# Recognizing a charged helical surface on a Pseudomonas DUF1652 protein

This site on a DUF1652 domain-containing protein from Pseudomonas mixes charged, polar and hydrophobic side chains on a mostly helical surface. An antibody Fv that covers it must fit its shape while compensating buried polar groups for the water they lose.

Target: MFSKTDIQRVLETAFLPSKCECVVALDETFSVKLLHPESGDIQLYVKGLSLSEVESSRSIARLVLSLREQRDLMGLMDLSMRRSA

Starting Fv: VH: DVQLQESGPSLVKPSQTLSLTCSVTGDSLTSNEYSWIRKFPGNRLEYMGYVDGKGETFYNPSLKSRISITRDTSKNQYYLDLNSVTTEDTATYYCANDLDGYWGQGTLVTVSA VL: DIVLTQSPATLSVTPGNSVSLSCRASQSVDVFLHWYQQKSHESPRLLIKFANFLASGIPSRFSGSGSGTDFTLSINSVETEDFGMYFCQQDFQDNSTFGGGTKLEIK

This is the structural model for those sequences.
């Protein structure tokens, strides 16, 4: 059976060199945190993901693509905020 | 342990519908994505489609108007219907759990007059 | 469709030697590339999932590497039970595809 640890390994491989932390919440959702490998800065933190996101290789692929899009948007937002500070 | 078993006719006439059943034990159809794959003479594999845990389906575009995948969650079985078969549909048909990579034993279906 | 090209088509090897099998994708499949072994009259057996995850019960002499478009299955010190067909599969997209296979045979 595919476990929480297996999901974390897949995400870490897909997002190298970033580190990935995956936590299952009591409400049967999980969270994903992507961290910069050197600084430890949070690149992305998404909560409330349904376990249906990991029921197949294809659903994991869609999750990876979605997380990349969100990380890229967060990067653009961070640059915008630095300019306005 | 997850086990998958294909069943159905081994001989189908051209223009008829090929109908197969996959019986699954050790896992629920609502917890995983399940597929049909076929292997032609000459060792070429073709992905046919899936039904996911919610009951939603995907079909290979090359088969789109001829294929249907359905399920009965109370029996933990899912089904393949392939309409209007020709001799080119002769193959060994497999059901499979996608994520864990478990396949059934396969069933040879010959399409012949 | 994403085309997977496996090479070589046939690989002859003396037991005890090591081999590498290639799978190349026509476009990136990220890490969503899997390896199966199929012996005569048997169902496919998952060897490697997600490019480099060794499947349960598979001997450690099998390993996988690669990402994107170029993938390798390695067998260190081939044993007689390893002869057969090897297929790669991608499921990065809904329409999964398979490679044409590599036949591993005794030299």
């Amino acid at each position: 059976m595919f476990s929480k640890t297996d999901i974390q390994r897949v995400l870490e491989t897909a997002f190298l060199p970033s580190k990935c932390e995956c936590v299952v919440a009591l409400d049967e959702t999980f969270s994903v945190k992507l961290l910069h490998p050197e600084s430890g800065d949070i690149q992305l933190y998404v909560k409330g993901l349904s376990l249906s996101e990991v029921e197949s290789s294809r659903s994991i692929a869609r999750l990876v693509l979605s997380l990349r899009e969100q990380r890229d948007l967060m990067g653009l937002m961070d640059l915008s905020m630095r300019r306005s500070a | 342990d997850v086990q998958l078993q294909e069943s159905g006719p081994s001989l189908v006439k051209p223009s008829q519908t090929l109908s197969l059943t996959c019986s699954v034990t050790g896992d629920s159809l609502t917890s995983n994505e399940y597929s049909w794959i076929r292997k032609f003479p000459g060792n070429r594999l073709e992905y046919m489609g899936y039904v996911d845990g919610k009951g939603e389906t995907f079909y290979n575009p090359s088969l789109k108007s001829r294929i249907s995948i359905t399920r009965d969650t109370s029996k933990n079985q899912y089904y393949l219907d392939l309409n209007s078969v020709t001799t080119e549909d002769t193959a060994t048909y497999y059901c499979a759990n996608d994520l864990d990579g478990y396949w059934g034993q396969g069933t040879l279906v010959t399409v012949s007059a | 469709d994403i085309v997977l090209t496996q090479s070589p088509a046939t690989l002859s090897v003396t037991p005890g030697n090591s081999v590498s099998l290639s799978c190349r994708a026509s476009q990136s499949v990220d890490v969503f590339l899997h390896w199966y072994q199929q012996k005569s009259h048997e169902s496919p057996r998952l060897l490697i999932k997600f490019a480099n995850f060794l499947a349960s019960g598979i001997p450690s002499r099998f390993s996988g590497s690669g990402s994107g478009t170029d993938f390798t299955l390695s067998i260190n010190s081939v044993e007689t039970e390893d002869f057969g067909m090897y297929f790669c599969q991608q499921d990065f997209q809904d329409n999964s595809t398979f490679g044409g296979g590599t036949k591993l045979e005794i030299k």

All structures and outcomes here are computed predictions, not measurements. Binder residues are marked HC (heavy chain) or LC (light chain), and unmarked residues are the target's. Numbering is sequential along each chain. Each step edits the baseline, the best design so far.

## Step 1: arginine in place of HC Tyr50, tryptophan in place of LC Asp30

The predicted effect is much weaker binding. HC Tyr50 rests against Arg58, and arginine there brings positive charge beside Arg58 and Arg62. Tryptophan covers Val64, Leu65 and Arg68 but gives up the aspartate's salt bridge to Arg68. Repulsion and the lost ion pair may both contribute, and neither edit is kept.

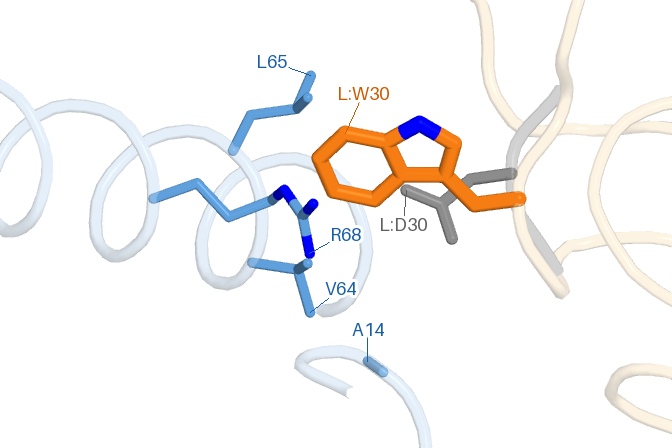
Tryptophan in place of LC Asp30 near Val64, Leu65 and Arg68, with the old side chain gray, the new orange and target residues blue. These views use one predicted model apiece and draw its polar contacts as dashes; the description keeps to bonds found in a majority of the models.

## Step 2: serine in place of HC Gly53, asparagine in place of HC Asp100

Predicted binding improves. Serine preserves glycine's backbone hydrogen bond to Glu55 and adds a bond from its hydroxyl, a good donor for a carboxylate. HC residue 100 only grazes Met1 and Phe2 either way. The new bond is a plausible cause, though not isolated, and both edits enter the baseline.

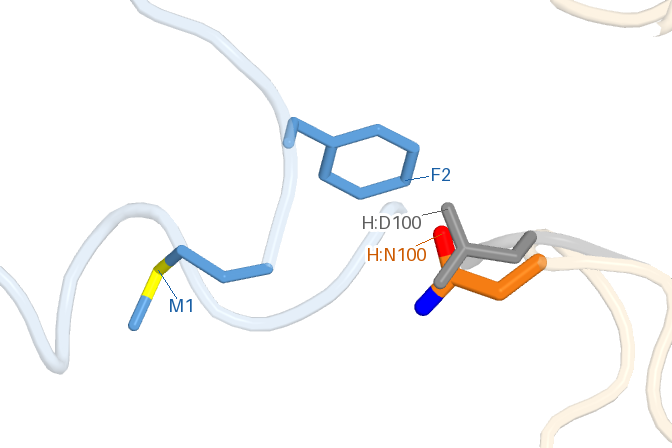
Asparagine in place of HC Asp100, with Met1 and Phe2.

## Step 3: asparagine in place of both HC Ser35 and LC Phe32

The modelled binder loses affinity. The phenylalanine ring lies across Ser57, Ile60, Ala61 and Val64, whereas asparagine bonds to the Ser57 backbone and contacts Ala61. HC residue 35 stays at the margin of Arg58. A hydrogen bond seems poor compensation for lost hydrophobic cover, and the baseline stands.

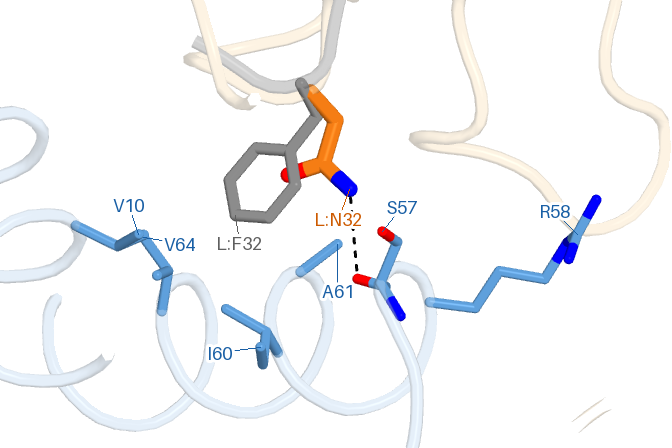
Asparagine in place of LC Phe32, with Ser57, Ile60, Ala61 and Val64.

## Step 4: tryptophan in place of HC Glu33, tyrosine in place of HC Leu99

These edits are expected to leave binding about as it is. Glutamate pairs with Arg58 and bonds to Ser56, but sits near the like-charged Glu55. Tryptophan lies against these residues and hydrogen-bonds to Glu55. Tyrosine keeps leucine's contact with Phe2 and exchanges Ser57 for Met1. Gains and losses may cancel, and neither edit is adopted.

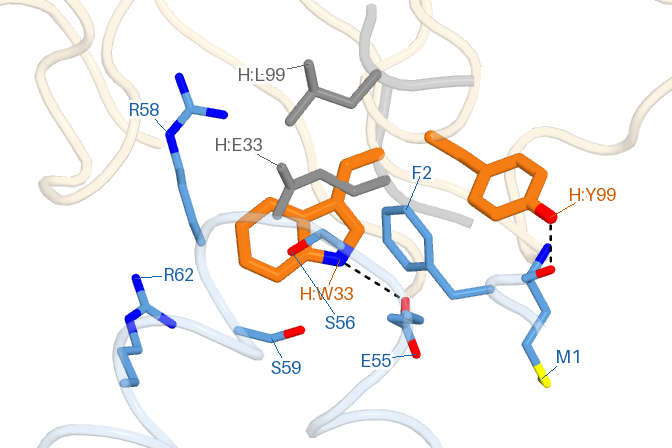
Tryptophan in place of HC Glu33 and tyrosine in place of HC Leu99, with Met1, Phe2, Glu55 and Arg58.

## Step 5: alanine in place of HC Glu33, arginine in place of HC Tyr50

Binding is predicted to weaken. Alanine forfeits the bonds to Ser56 and Arg58, arginine again sets like charge against Arg58, and HC Tyr47 loses its hydrogen bond to that residue. The surroundings of Arg58 probably become too positive, and both edits are dropped.

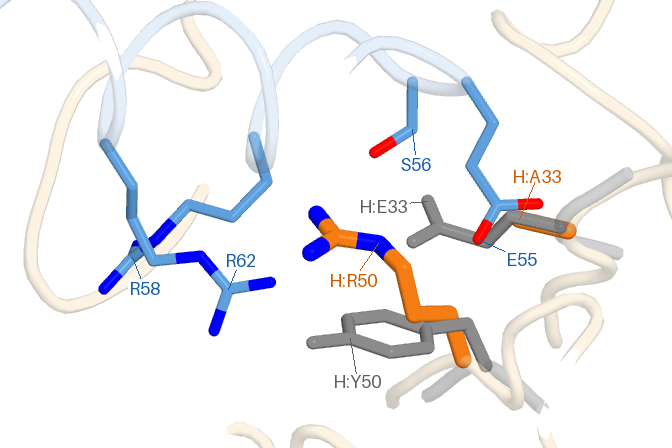
Alanine in place of HC Glu33 and arginine in place of HC Tyr50, with Glu55, Ser56, Arg58 and Arg62.

## Step 6: proline in place of HC Glu33, glutamate in place of LC Asp30

Computed binding improves over the baseline. Proline also forfeits the bonds to Ser56 and Arg58, but offers Glu55 a neutral ring instead of a competing charge. The longer acid at LC position 30 retains the Arg68 salt bridge. Relieved repulsion or better reach could explain the gain, and both edits are carried forward.

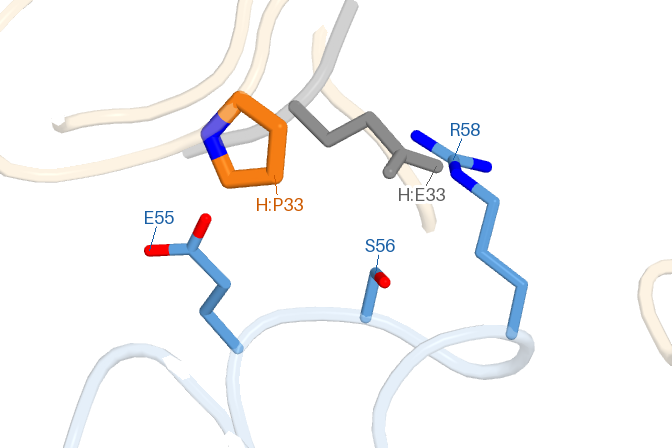
Proline in place of HC Glu33, with Glu55, Ser56 and Arg58.

## Step 7: glutamate in place of HC Asp98, threonine in place of LC Gln93

After these edits, predicted affinity is on a par with the baseline. Either acid pairs with Arg58, while glutamine and threonine both scarcely reach it. The chemistry appears equivalent, and the baseline is retained.

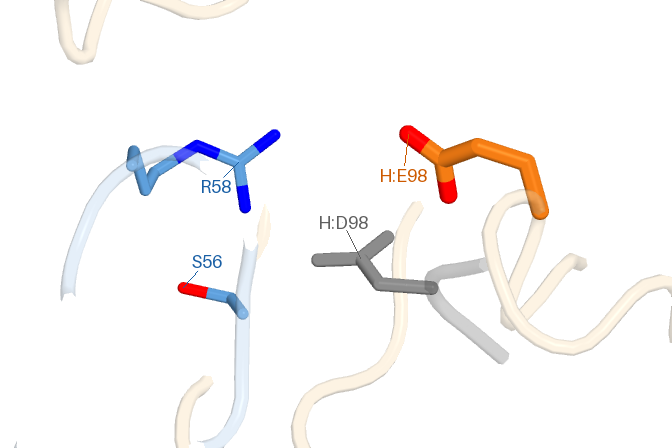
Glutamate in place of HC Asp98, with Ser56 and Arg58.

## Step 8: arginine in place of HC Pro33, asparagine in place of LC Glu30

This pair is expected to weaken binding greatly. Arginine abandons proline's contact with Glu55 and approaches Arg58 and Arg62, while HC Tyr47 and HC Tyr50 lose interactions with Arg58. Asparagine bonds to the Ala14 backbone instead of pairing with Arg68. Both edits plausibly spoil the charge match, and both are discarded.

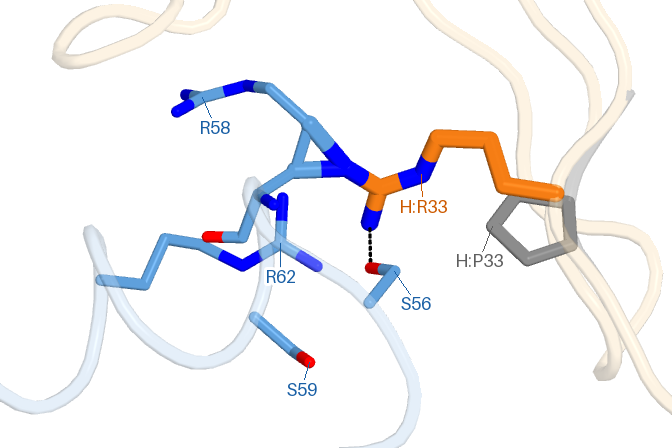
Arginine in place of HC Pro33 near Arg58 and Arg62, with the old binder laid onto the new pose.

## Step 9: tyrosine in place of HC Leu99, arginine in place of LC Phe32

The predicted effect is far weaker binding. In the baseline, which stands, leucine touches Phe2 and phenylalanine covers Val10, Ser57, Ile60 and Ala61. The variant cannot be placed reliably, so its contacts offer no explanation. Since step 4 tolerates the tyrosine, suspicion falls on putting a charge against a largely nonpolar patch.

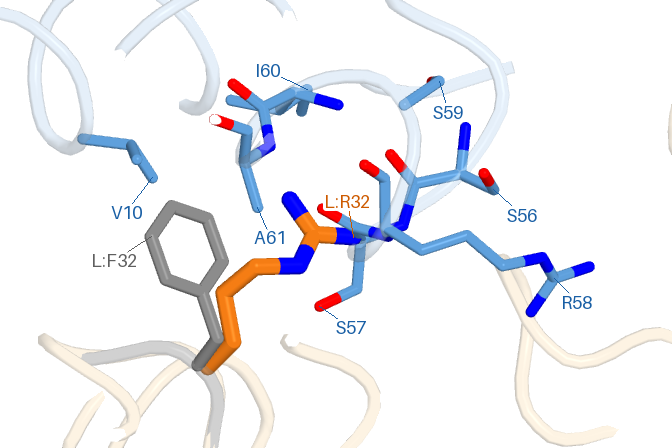
Arginine in place of LC Phe32 near Val10, Ile60 and Ala61, with the variant laid onto the earlier design's pose.

## Step 10: aspartate in place of HC Ser53, arginine in place of HC Leu99

Modelled binding deteriorates. Aspartate replaces serine's hydrogen bonds to Glu55 with a like charge. Arginine keeps the Phe2 contact and reaches Met1, although HC Asn32 loses its bond to the Met1 backbone. Repulsion between the acids is the simplest reading, and neither edit is kept.

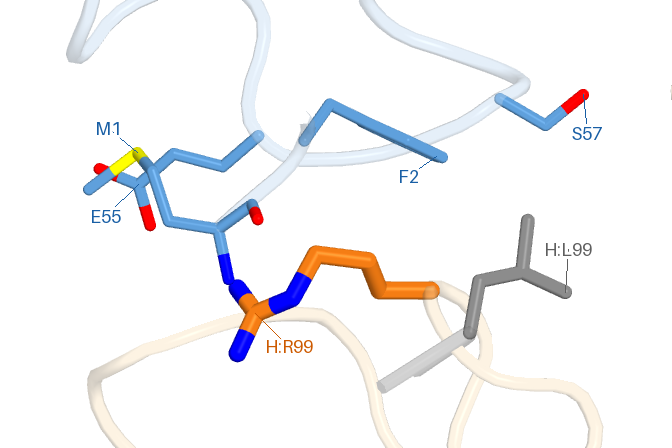
Arginine in place of HC Leu99, with Met1, Phe2, Glu55 and Ser57.

## Step 11: lysine in place of HC Ser53, arginine in place of LC Asp91

The binder shows a large loss in predicted affinity. The edits remove the hydroxyl that bonds to Glu55 and an acid that lies against Ser57 and pairs with Arg58. No dependable arrangement of the complex emerges, so crowding or repulsion at Arg58 remains conjecture. The baseline is unchanged.

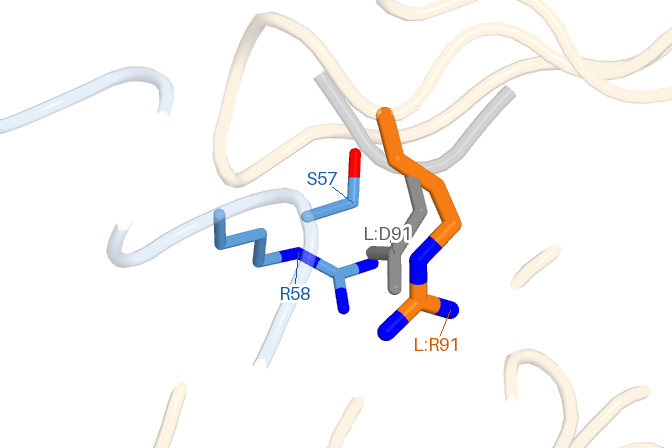
Arginine in place of LC Asp91, with Ser57 and Arg58.

## Step 12: aspartate in place of HC Ser35, tyrosine in place of LC Glu30

These edits are expected to weaken binding. Aspartate forms a salt bridge to Arg58, which serine hardly reaches, but tyrosine merely leans on Arg68 where glutamate pairs with it. Another acid at the already well-attended Arg58 apparently cannot repay that loss, and the pair is set aside.

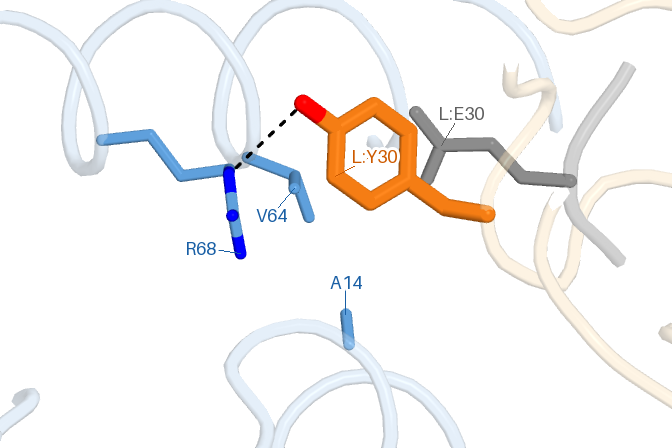
Tyrosine in place of LC Glu30, with Ala14, Val64 and Arg68.

## Step 13: isoleucine in place of LC Val31, glycine in place of LC Asp91

Stronger binding is the predicted effect. Valine only brushes Val10 and Thr13, whereas the larger isoleucine settles against Thr13 and Ala14. Glycine loses the salt bridge to Arg58 but preserves the backbone hydrogen bonds to Ser57 and Arg58. Fuller packing may help, as may burying one less carboxylate. Both edits join the baseline.

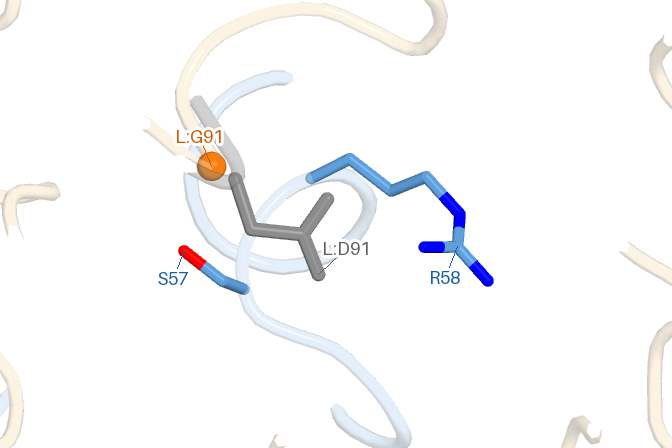
Glycine in place of LC Asp91, with Ser57 and Arg58.

## Step 14: aspartate in place of HC Glu56, threonine in place of LC Gln93

Computed binding holds steady. Neither acid makes lasting contact with the target, and LC residue 93 stays peripheral to Arg58. This remoteness probably explains the indifference, and the edits are not adopted.

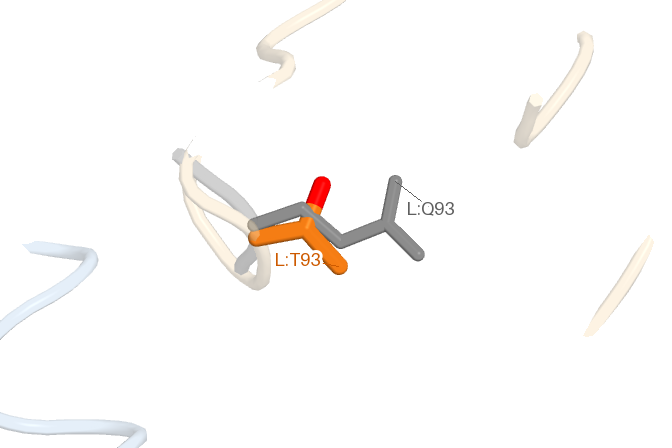
Threonine in place of LC Gln93, with no target residue near enough to draw.

## Step 15: lysine in place of HC Asn100, isoleucine in place of LC Phe32

After these edits, modelled affinity falls sharply. Lysine touches Met1 as asparagine does. Isoleucine keeps Ala61 but exchanges Ile60 for Ser57, and HC Ser53 loses its backbone bond to Glu55. A branched side chain may substitute poorly for a flat ring, though these modest shifts do not explain so large a loss. The baseline stands.

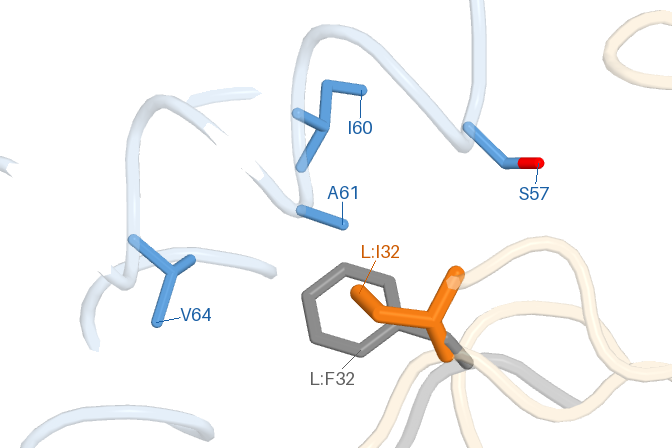
Isoleucine in place of LC Phe32, with Ser57, Ile60, Ala61 and Val64.

## Step 16: tryptophan in place of HC Tyr34, asparagine in place of HC Asp52

This pair is expected to leave binding much the same. Neither aromatic residue engages the target steadily. Asparagine removes a like charge near Glu55 but makes little contact, suggesting that this repulsion costs little. Neither edit is retained.

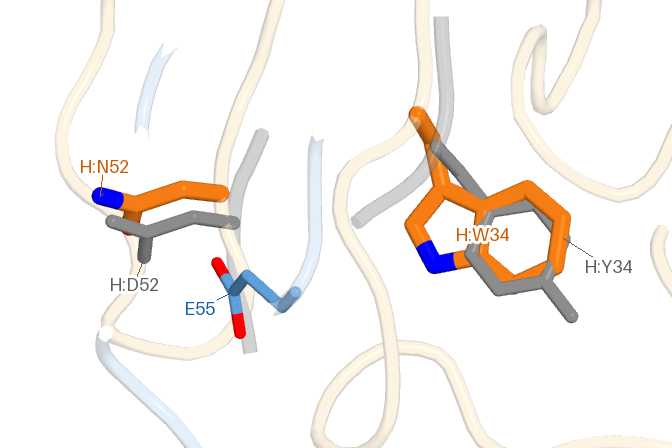
Asparagine in place of HC Asp52 and tryptophan in place of HC Tyr34, with Glu55.

## The resulting design

The best design comes from step 13 and is predicted to bind far better than the start. It carries HC Pro33, HC Ser53, HC Asn100, LC Glu30, LC Ile31 and LC Gly91.

Final Fv: VH: DVQLQESGPSLVKPSQTLSLTCSVTGDSLTSNPYSWIRKFPGNRLEYMGYVDSKGETFYNPSLKSRISITRDTSKNQYYLDLNSVTTEDTATYYCANDLNGYWGQGTLVTVSA VL: DIVLTQSPATLSVTPGNSVSLSCRASQSVEIFLHWYQQKSHESPRLLIKFANFLASGIPSRFSGSGSGTDFTLSINSVETEDFGMYFCQQGFQDNSTFGGGTKLEIK

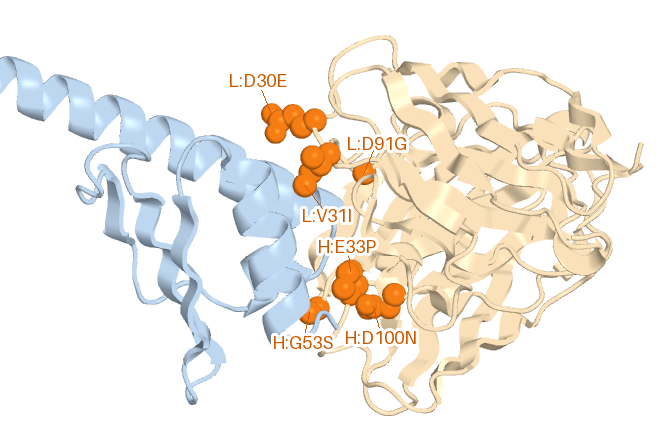
The final complex, with the target pale blue, the binder pale orange and side chains that differ from the start as orange spheres.

## What this surface asks of a binder

Because the edits come in pairs, preferences at single positions are inferences. The predictions favor an acid at LC position 30 for Arg68. They also favor surrounding Arg58 with neutral or acidic partners: HC Tyr47, HC Tyr50, the LC Gly91 backbone and LC Asp94, which also pairs with Arg62. Not every salt bridge to Arg58 appears necessary. Beside Glu55, the favored residues are a small hydrogen-bond donor at HC position 53 and a neutral proline at HC position 33.

Nonpolar cover in the favored design comes from an aromatic LC Phe32 on Ile60 and Ala61, LC Ile31 on Thr13 and Ala14, LC Phe92 on Ala61 and Leu65, and LC Phe50 and HC Leu99 around Phe2.

The predictions argue against arginine at HC positions 33 and 50 or LC position 91, an acid at HC position 53, a neutral residue at LC position 30, and loss of the ring at LC position 32.